Side-chain swaps in a minibinder against an Rrf2 family regulator

The target was an Rrf2 family transcriptional regulator from the Terrabacteria group.

Target sequence: MQYSIGVEYALHCLVYLIDIPPDAAIGIKELSTFQGISETYLSKVFGKLTKAGIVSSVPGVKGGYKLAKPPADISFWDVVEAVEGVAPIFQCKNIKNNSCLCQDEQFAATTRATPCVINLAMLEAEESMRNTLRSKSLNWLNEELNRVLPPKARQETREFFAGGN

Starting binder: SEDEDLFYDALYQFFDWMAENVDDEELFDDEALFGDENIAAFADYYAEEYGPEKGARARELLREFFAQ

Predicted structure:
């Protein structure tokens, strides 16, 4: 199982919405142009982000998107959940109940009553991965980008979106 | 162009409309979420505010856009 390209698109584009003026918004056309993403596909991603309450749309010809809540309150997991949903990676089929020994009623009853240890271990691993993503916010990402990117690159990005809207 | 202006206005309002009117169960079925049923329902909503001509045109433009 892998996350869709839509999660990567969302995280890259949501960063550009950090620190825009309160009365401003960034249009889907400008996001599509800057990042080189299909306008149709990006619109579908942002539709899901809007439904999940991660972004708000602003109507009108100078409309677009802005964050619906503070960057610190938007985790990487929130974005994955909005774009992909919450289906477990490991979907236990309880195949222990398919054992040929389950023709014996005593064995079958014991097997049904016993927790699936494999499923419990897999769920623990999955929750650990999800908790890692929950610990990464858009605020954390913005601060990391400020540390690793030249200030000129960050400024040119802001200027692109200020001039496009 | 006037069609481009209408399109983006309708597009952004469509997403607001979906947030209030589309069930969470549809969120992960792109065919249903961006399909004709939701677009037609939104276009009726849009027509109430902006008139039947703009509603019909918004429906056409959104259908064409999401069919790509």
């Amino acid at each position: 199982m892998q996350y869709s390209i839509g999660v990567e698109y969302a995280l890259h584009c949501l960063v550009y919405l950090i620190d825009i003026p309160p009365d401003a918004a960034i249009g889907i056309k400008e996001l599509s142009t800057f990042q080189g993403i299909s306008e149709t596909y990006l619109s579908k991603v942002f539709g899901k982000l809007t439904k999940a309450g991660i972004v708000s749309s602003v109507p009108g010809v100078k409309g677009g998107y802005k964050l619906a809540k503070p960057p610190a309150d938007i985790s990487f997991w929130d974005v994955v959940e909005a774009v992909e949903g919450v289906a477990p990676i490991f979907q236990c089929k309880n195949i222990k109940n398919n054992s040929c020994l389950c023709q014996d009623e005593q064995f079958a009853a014991t097997t049904r009553a016993t927790p699936c240890v494999i499923n419990l271990a897999m769920l623990e691993a999955e929750e650990s991965m999800r908790n890692t993503l929950r610990s990464k916010s858009l605020n954390w990402l913005n601060e990391e980008l400020n540390r690793v990117l030249p200030p000129k690159a960050r400024q040119e990005t802001r200027e692109f979106f200020a001039g496009g809207n | 162009s006037e069609d481009e202006d209408l399109f983006y206005d309708a597009l952004y309002q469509f997403f607001d409309w979906m947030a209030e009117n589309v069930d969470d169960e549809e969120l992960f079925d792109d065919e249903a979420l961006f399909g004709d049923e939701n677009i037609a329902a939104f276009a009726d909503y849009y027509a109430e505010e902006y008139g039947p001509e703009k509603g019909a045109r918004a429906r056409e433009l959104l259908r064409e856009f999401f069919a790509q």

All structures and effects on binding described here were computed, and none has been tested by experiment.

The first mutant carried F15D, in the binder's first helix, where the phenylalanine had packed on the target's S43, G47, T50 and Y65. With this swap applied, predicted binding was greatly enhanced, and the mutant became the template, the design on which further swaps were made. D15 stayed against T50 and Y65 and formed a hydrogen bond to the latter. These hydroxyl-bearing neighbors probably suited a small polar partner better than a bulky ring.

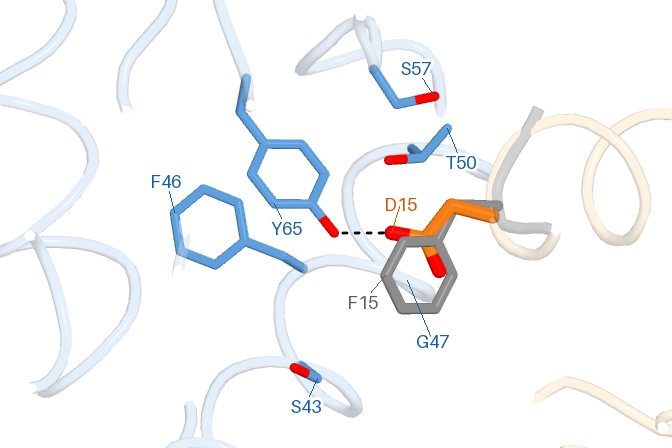
F15D near target S43, G47, T50 and Y65, with the old side chain gray, the new one orange and target residues blue. Here and below, any dashes link polar atoms that lie close in one sampled model; a bond that most other predictions lack is treated as absent in the text.

The next mutant combined D16G+F28Y. In the first helix, D16 had hydrogen-bonded to target S57, while the loop residue F28 had rested on target V83, E84 and G85. With both swaps made, binding was expected to be better, and both entered the template. G16 bonded to S57 through its backbone, and Y28 kept the ring's packing while adding a hydrogen bond to the backbone of target E81. A closer backbone approach or the added hydroxyl could have helped, but this mutant did not separate them.

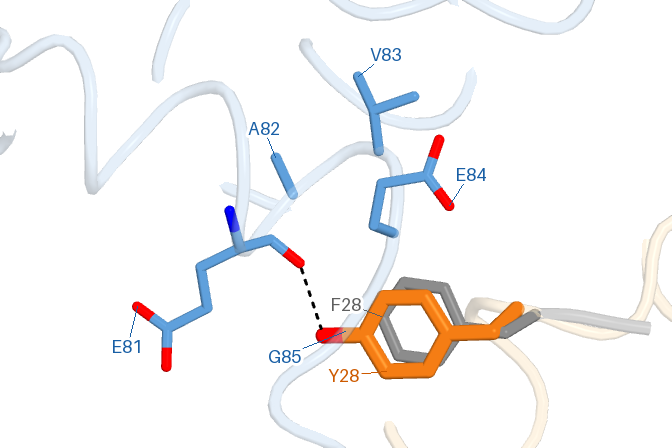
F28Y beside target E81, V83, E84 and G85.

The swap F34W enlarged a ring in the second helix that had packed on target K44. The modeled hold on the target was neither tighter nor looser, so F34 stayed. Tryptophan reached target K48 as well as K44, but binder Y28 lost its bond to E81, which may have offset the extra packing.

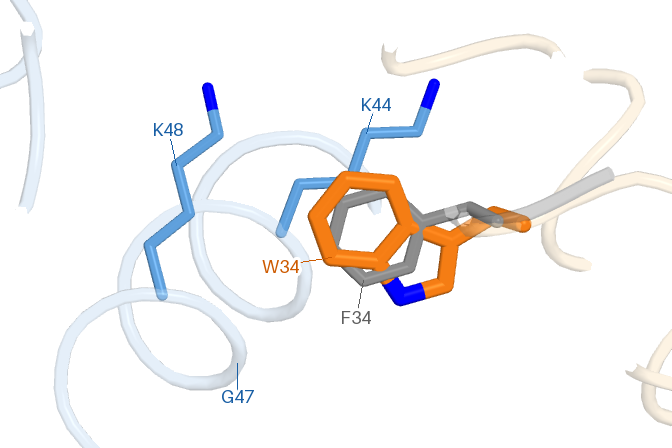
F34W beside target K44 and K48.

Also in the second helix, D30Y replaced an aspartate that had formed a salt bridge with target K48. Predicted binding was sharply reduced, and the swap was dropped. The mutant could not be placed reliably on the target, so its contacts were unknown. Losing the negative charge beside a lysine was a plausible cause, as was the added bulk.

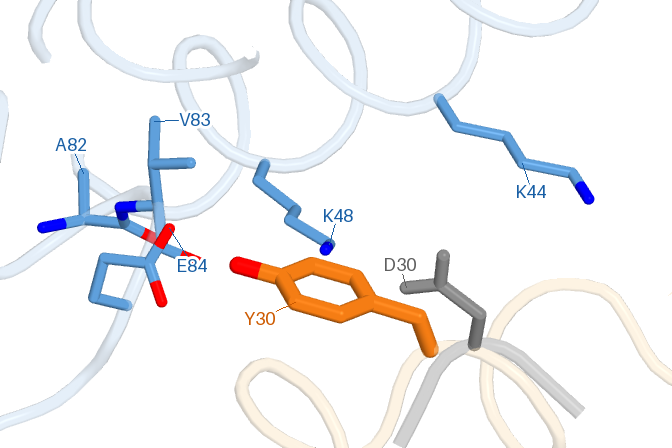
D30Y, superimposed on the template's pose, near target K44 and K48.

D30H put a smaller ring in place of the same partner of K48. Binding was expected to be far poorer, and D30 was retained. Again no dependable binding arrangement emerged. Histidine, like tyrosine, normally carries no negative charge, so the two results together suggested that the ion pair mattered.

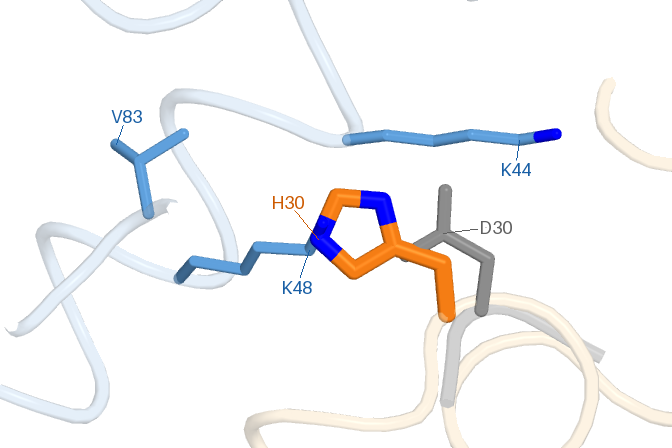
D30H, overlaid on the template's pose, near target K44 and K48.

In the fourth helix, F66H changed a ring that had lain against target K44. The computed hold was looser, and the template kept F66. Histidine only grazed target S43 and K44, and binder F65 lost its backbone hydrogen bond to target T40. The smaller, more polar ring probably covered the lysine's hydrocarbon stem less well.

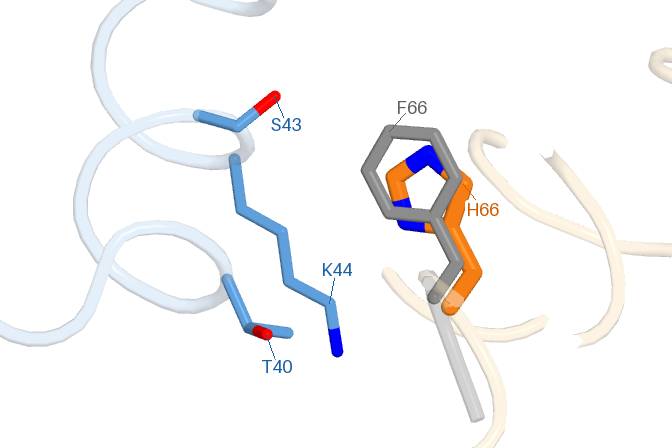
F66H near target T40, S43 and K44.

Y28D removed the loop tyrosine that had bonded to the target's E81 backbone and packed on V83 through G85. With it applied, predicted binding was maintained, and the template was unchanged. Aspartate made only glancing contact with E84 and G85. The tyrosine's contacts, though extensive, apparently contributed little in this template.

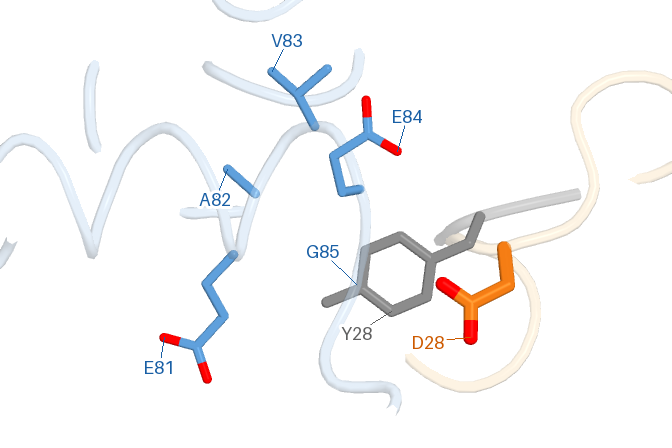
Y28D beside target E81 through G85.

Q13E introduced a charge in the first helix, where glutamine had packed on target P59. Binding was expected to be comparable, and Q13 stayed. Glutamate packed on the same proline, as might be expected of a nearly identical shape meeting an uncharged partner.

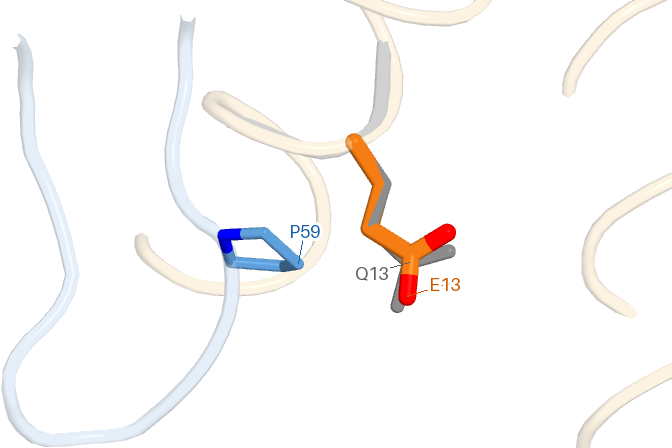
Q13E beside target P59.

The double mutant Y28E+F66Y altered both the ring lying along target E81 to G85 and the ring on target K44. Its modeled hold was about the same, and neither swap was kept. E28 found no lasting partner, whereas Y66 preserved the packing on K44. Unless the two effects canceled, position 28 was again forgiving and position 66 accepted another six-membered ring.

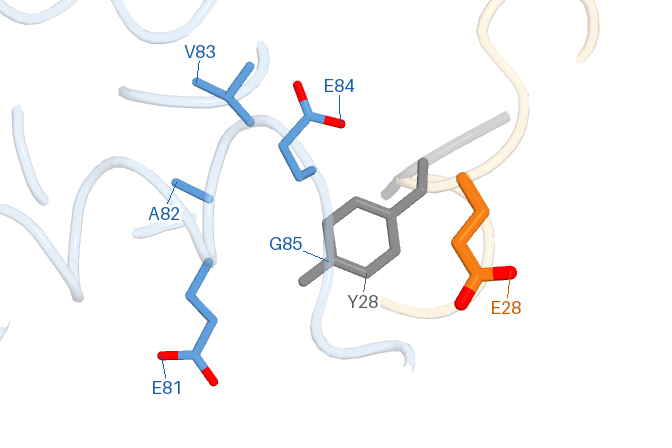
Y28E beside target E81 through G85.

Y28N tested a small neutral amide in place of the tyrosine on that same target stretch. Predicted binding was maintained, and Y28 remained. Asparagine merely brushed E84. Since neutral and acidic replacements had fared alike, charge at this position seemed to matter little.

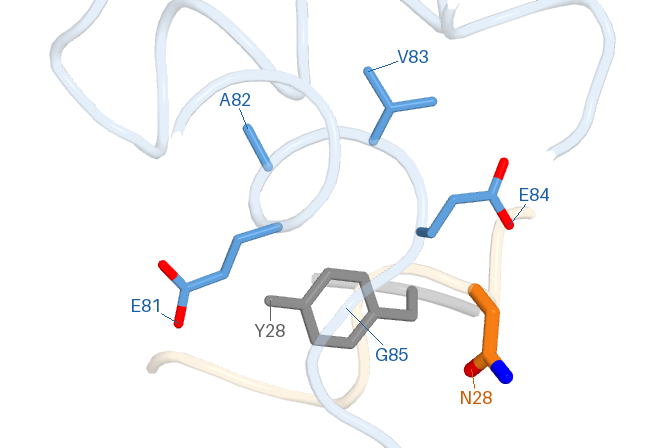
Y28N near target E84 and its neighbors.

The next mutant was Y12N+L27D. In the first helix, Y12 had packed on target I28, G63, G64 and Y65, bonded to the backbone of I28, and used its own backbone to bond to S57. The loop residue L27 had packed on target K51. Binding was expected to be far poorer, and both swaps were discarded. N12 kept the S57 bond and gained one to the target's G60 backbone, but the ring's packing was gone, and D27 had no stable contact. Binder Y8 also lost its packing on I28. Stripping away nonpolar surface was the likely cause, although the cost could not be divided between the swaps.

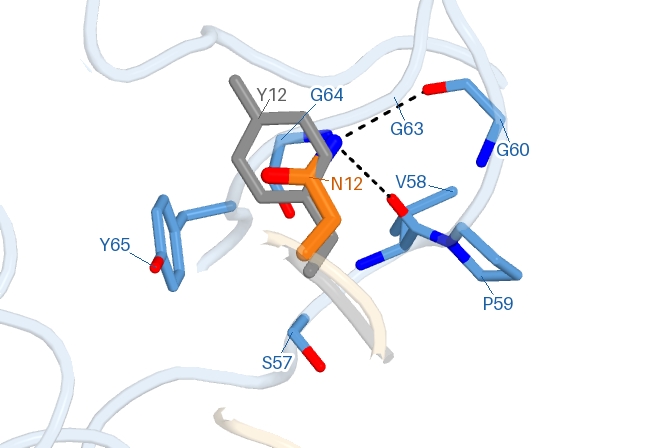
Y12N among target S57, G60, G63, G64 and Y65.

L33Y replaced a leucine in the second helix that had packed on target K51. The computed hold was tighter, and this mutant became the template. Y33 itself scarcely reached K51, so its own contacts did not explain the gain. Elsewhere, binder D15 added a hydrogen bond to target T50 and packing on S57, and the backbone of binder A19 bonded to K51. The larger ring may have helped indirectly by adjusting how the binder sat.

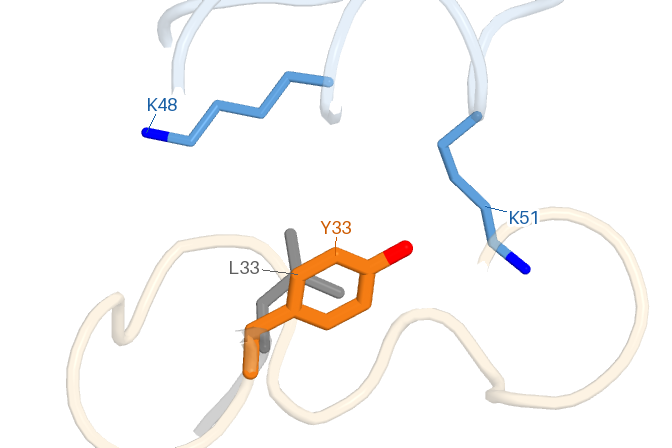
L33Y near target K48 and K51.

D5I placed a hydrophobic side chain in the first helix, where aspartate had touched target V61. With it applied, predicted binding was essentially unchanged, and D5 stayed. Isoleucine packed on the same valine and nothing more, suggesting that this contact was too peripheral to reward a better chemical match.

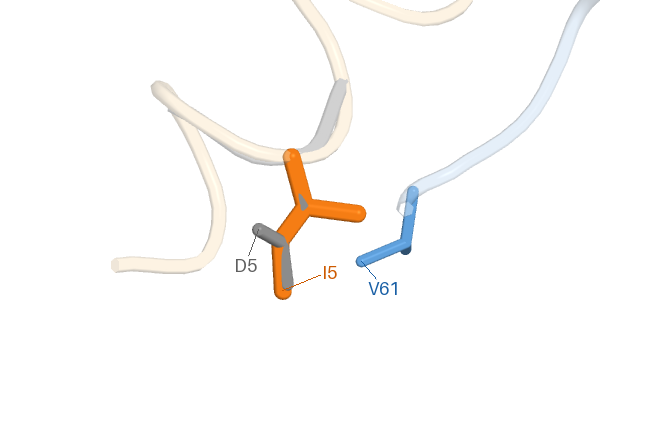
D5I beside target V61.

Y28F removed the hydroxyl from a tyrosine that by now packed on target K48 and A82 through G85 and bonded to the backbones of E81 and A82. Binding was expected to be comparable, and Y28 was kept. Phenylalanine still covered A82 through G85 but made neither hydrogen bond. The hydroxyl thus seemed dispensable, hinting that D16G had supplied the earlier joint gain, though in a different template.

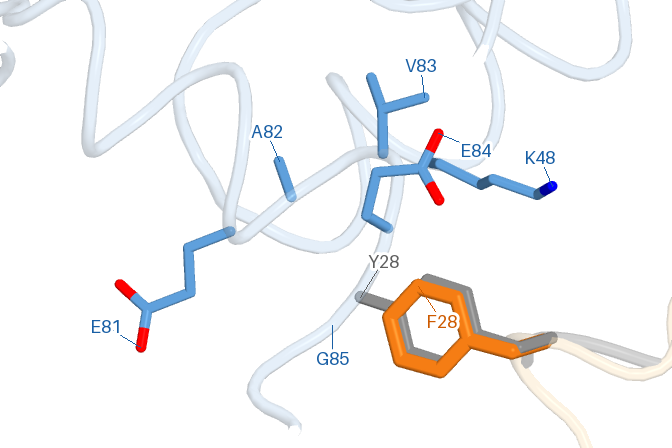
Y28F near target K48 and E81 through G85.

D9N+Y28D changed that same tyrosine together with a first-helix aspartate that had packed on target G60 and bonded to its backbone. The modeled hold was looser, and neither swap was adopted. N9 preserved both G60 contacts, but D28 had no persistent partner, and binder D15 lost its T50 bond and S57 packing. Y28D alone had been tolerated before, so either the ring mattered more after L33Y or the charge on D9 was useful. The pair could not distinguish these explanations.

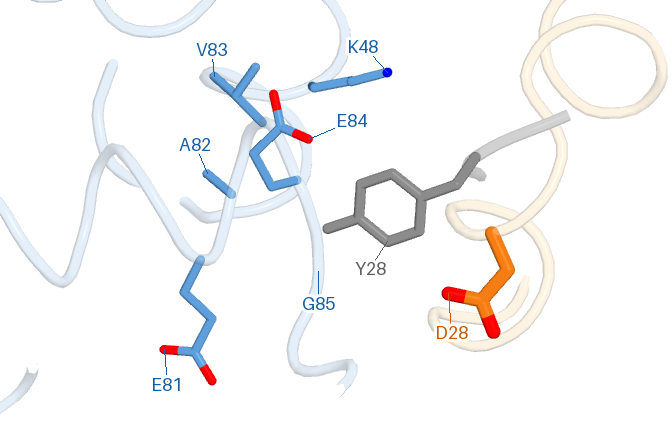
Y28D near target K48 and E81 through G85.

D30Y was then made in the template containing Y33, where D30 packed on target K44 as well as pairing with K48. Predicted binding was greatly reduced, and D30 stayed. Tyrosine packed on K48 without a salt bridge, while binder Y28 lost its K48 contact and both bonds to the target backbone. As in the other swaps here, a ring apparently could not substitute for a compact negative charge.

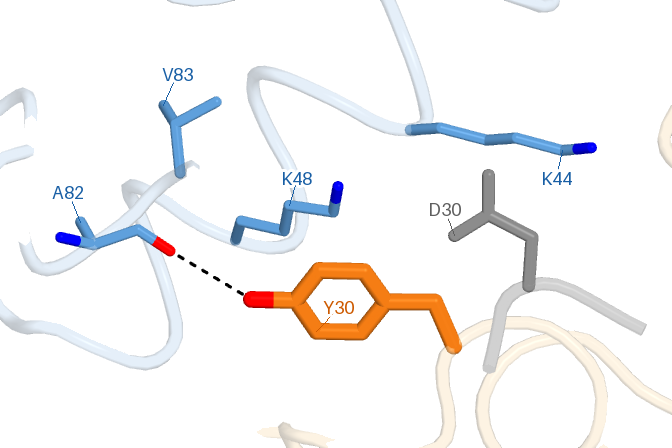
D30Y near target K44, K48, A82 and V83.

The best design overall carried F15D+D16G+F28Y+L33Y. It had a confidently modeled interface and was predicted to bind far better than the starting binder.

Final binder: SEDEDLFYDALYQFDGWMAENVDDEELYDDEAYFGDENIAAFADYYAEEYGPEKGARARELLREFFAQ

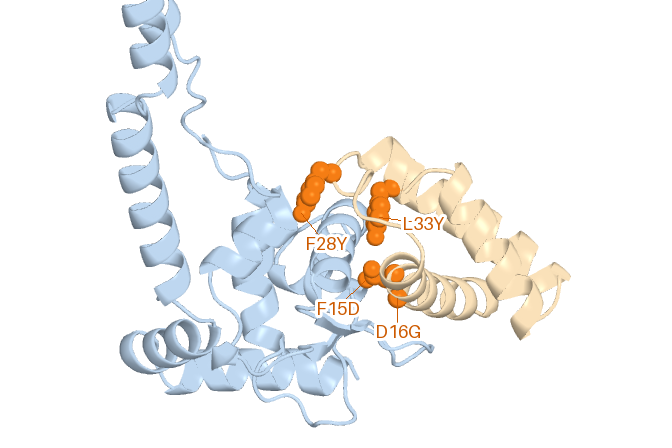
The final complex, with the target pale blue, the binder pale orange and the side chains that differ from the start as orange spheres.

Against this target, the predictions favored aspartate at two binder positions: 15, to hydrogen-bond with target T50 and Y65, and 30, to pair with target K48. They favored a six-membered aromatic ring at 66 against target K44, and tyrosine at 33, probably for an indirect effect. Glycine at 16 beside target S57, the Y12 ring against target I28 and Y65, and L27 against target K51 were also supported, though only by paired swaps. Positions 5, 13, 28 and 34 tolerated the single swaps tried without gaining from them. The choices to avoid were phenylalanine at 15, rings at 30, histidine at 66, and the combinations Y12N+L27D and D9N+Y28D.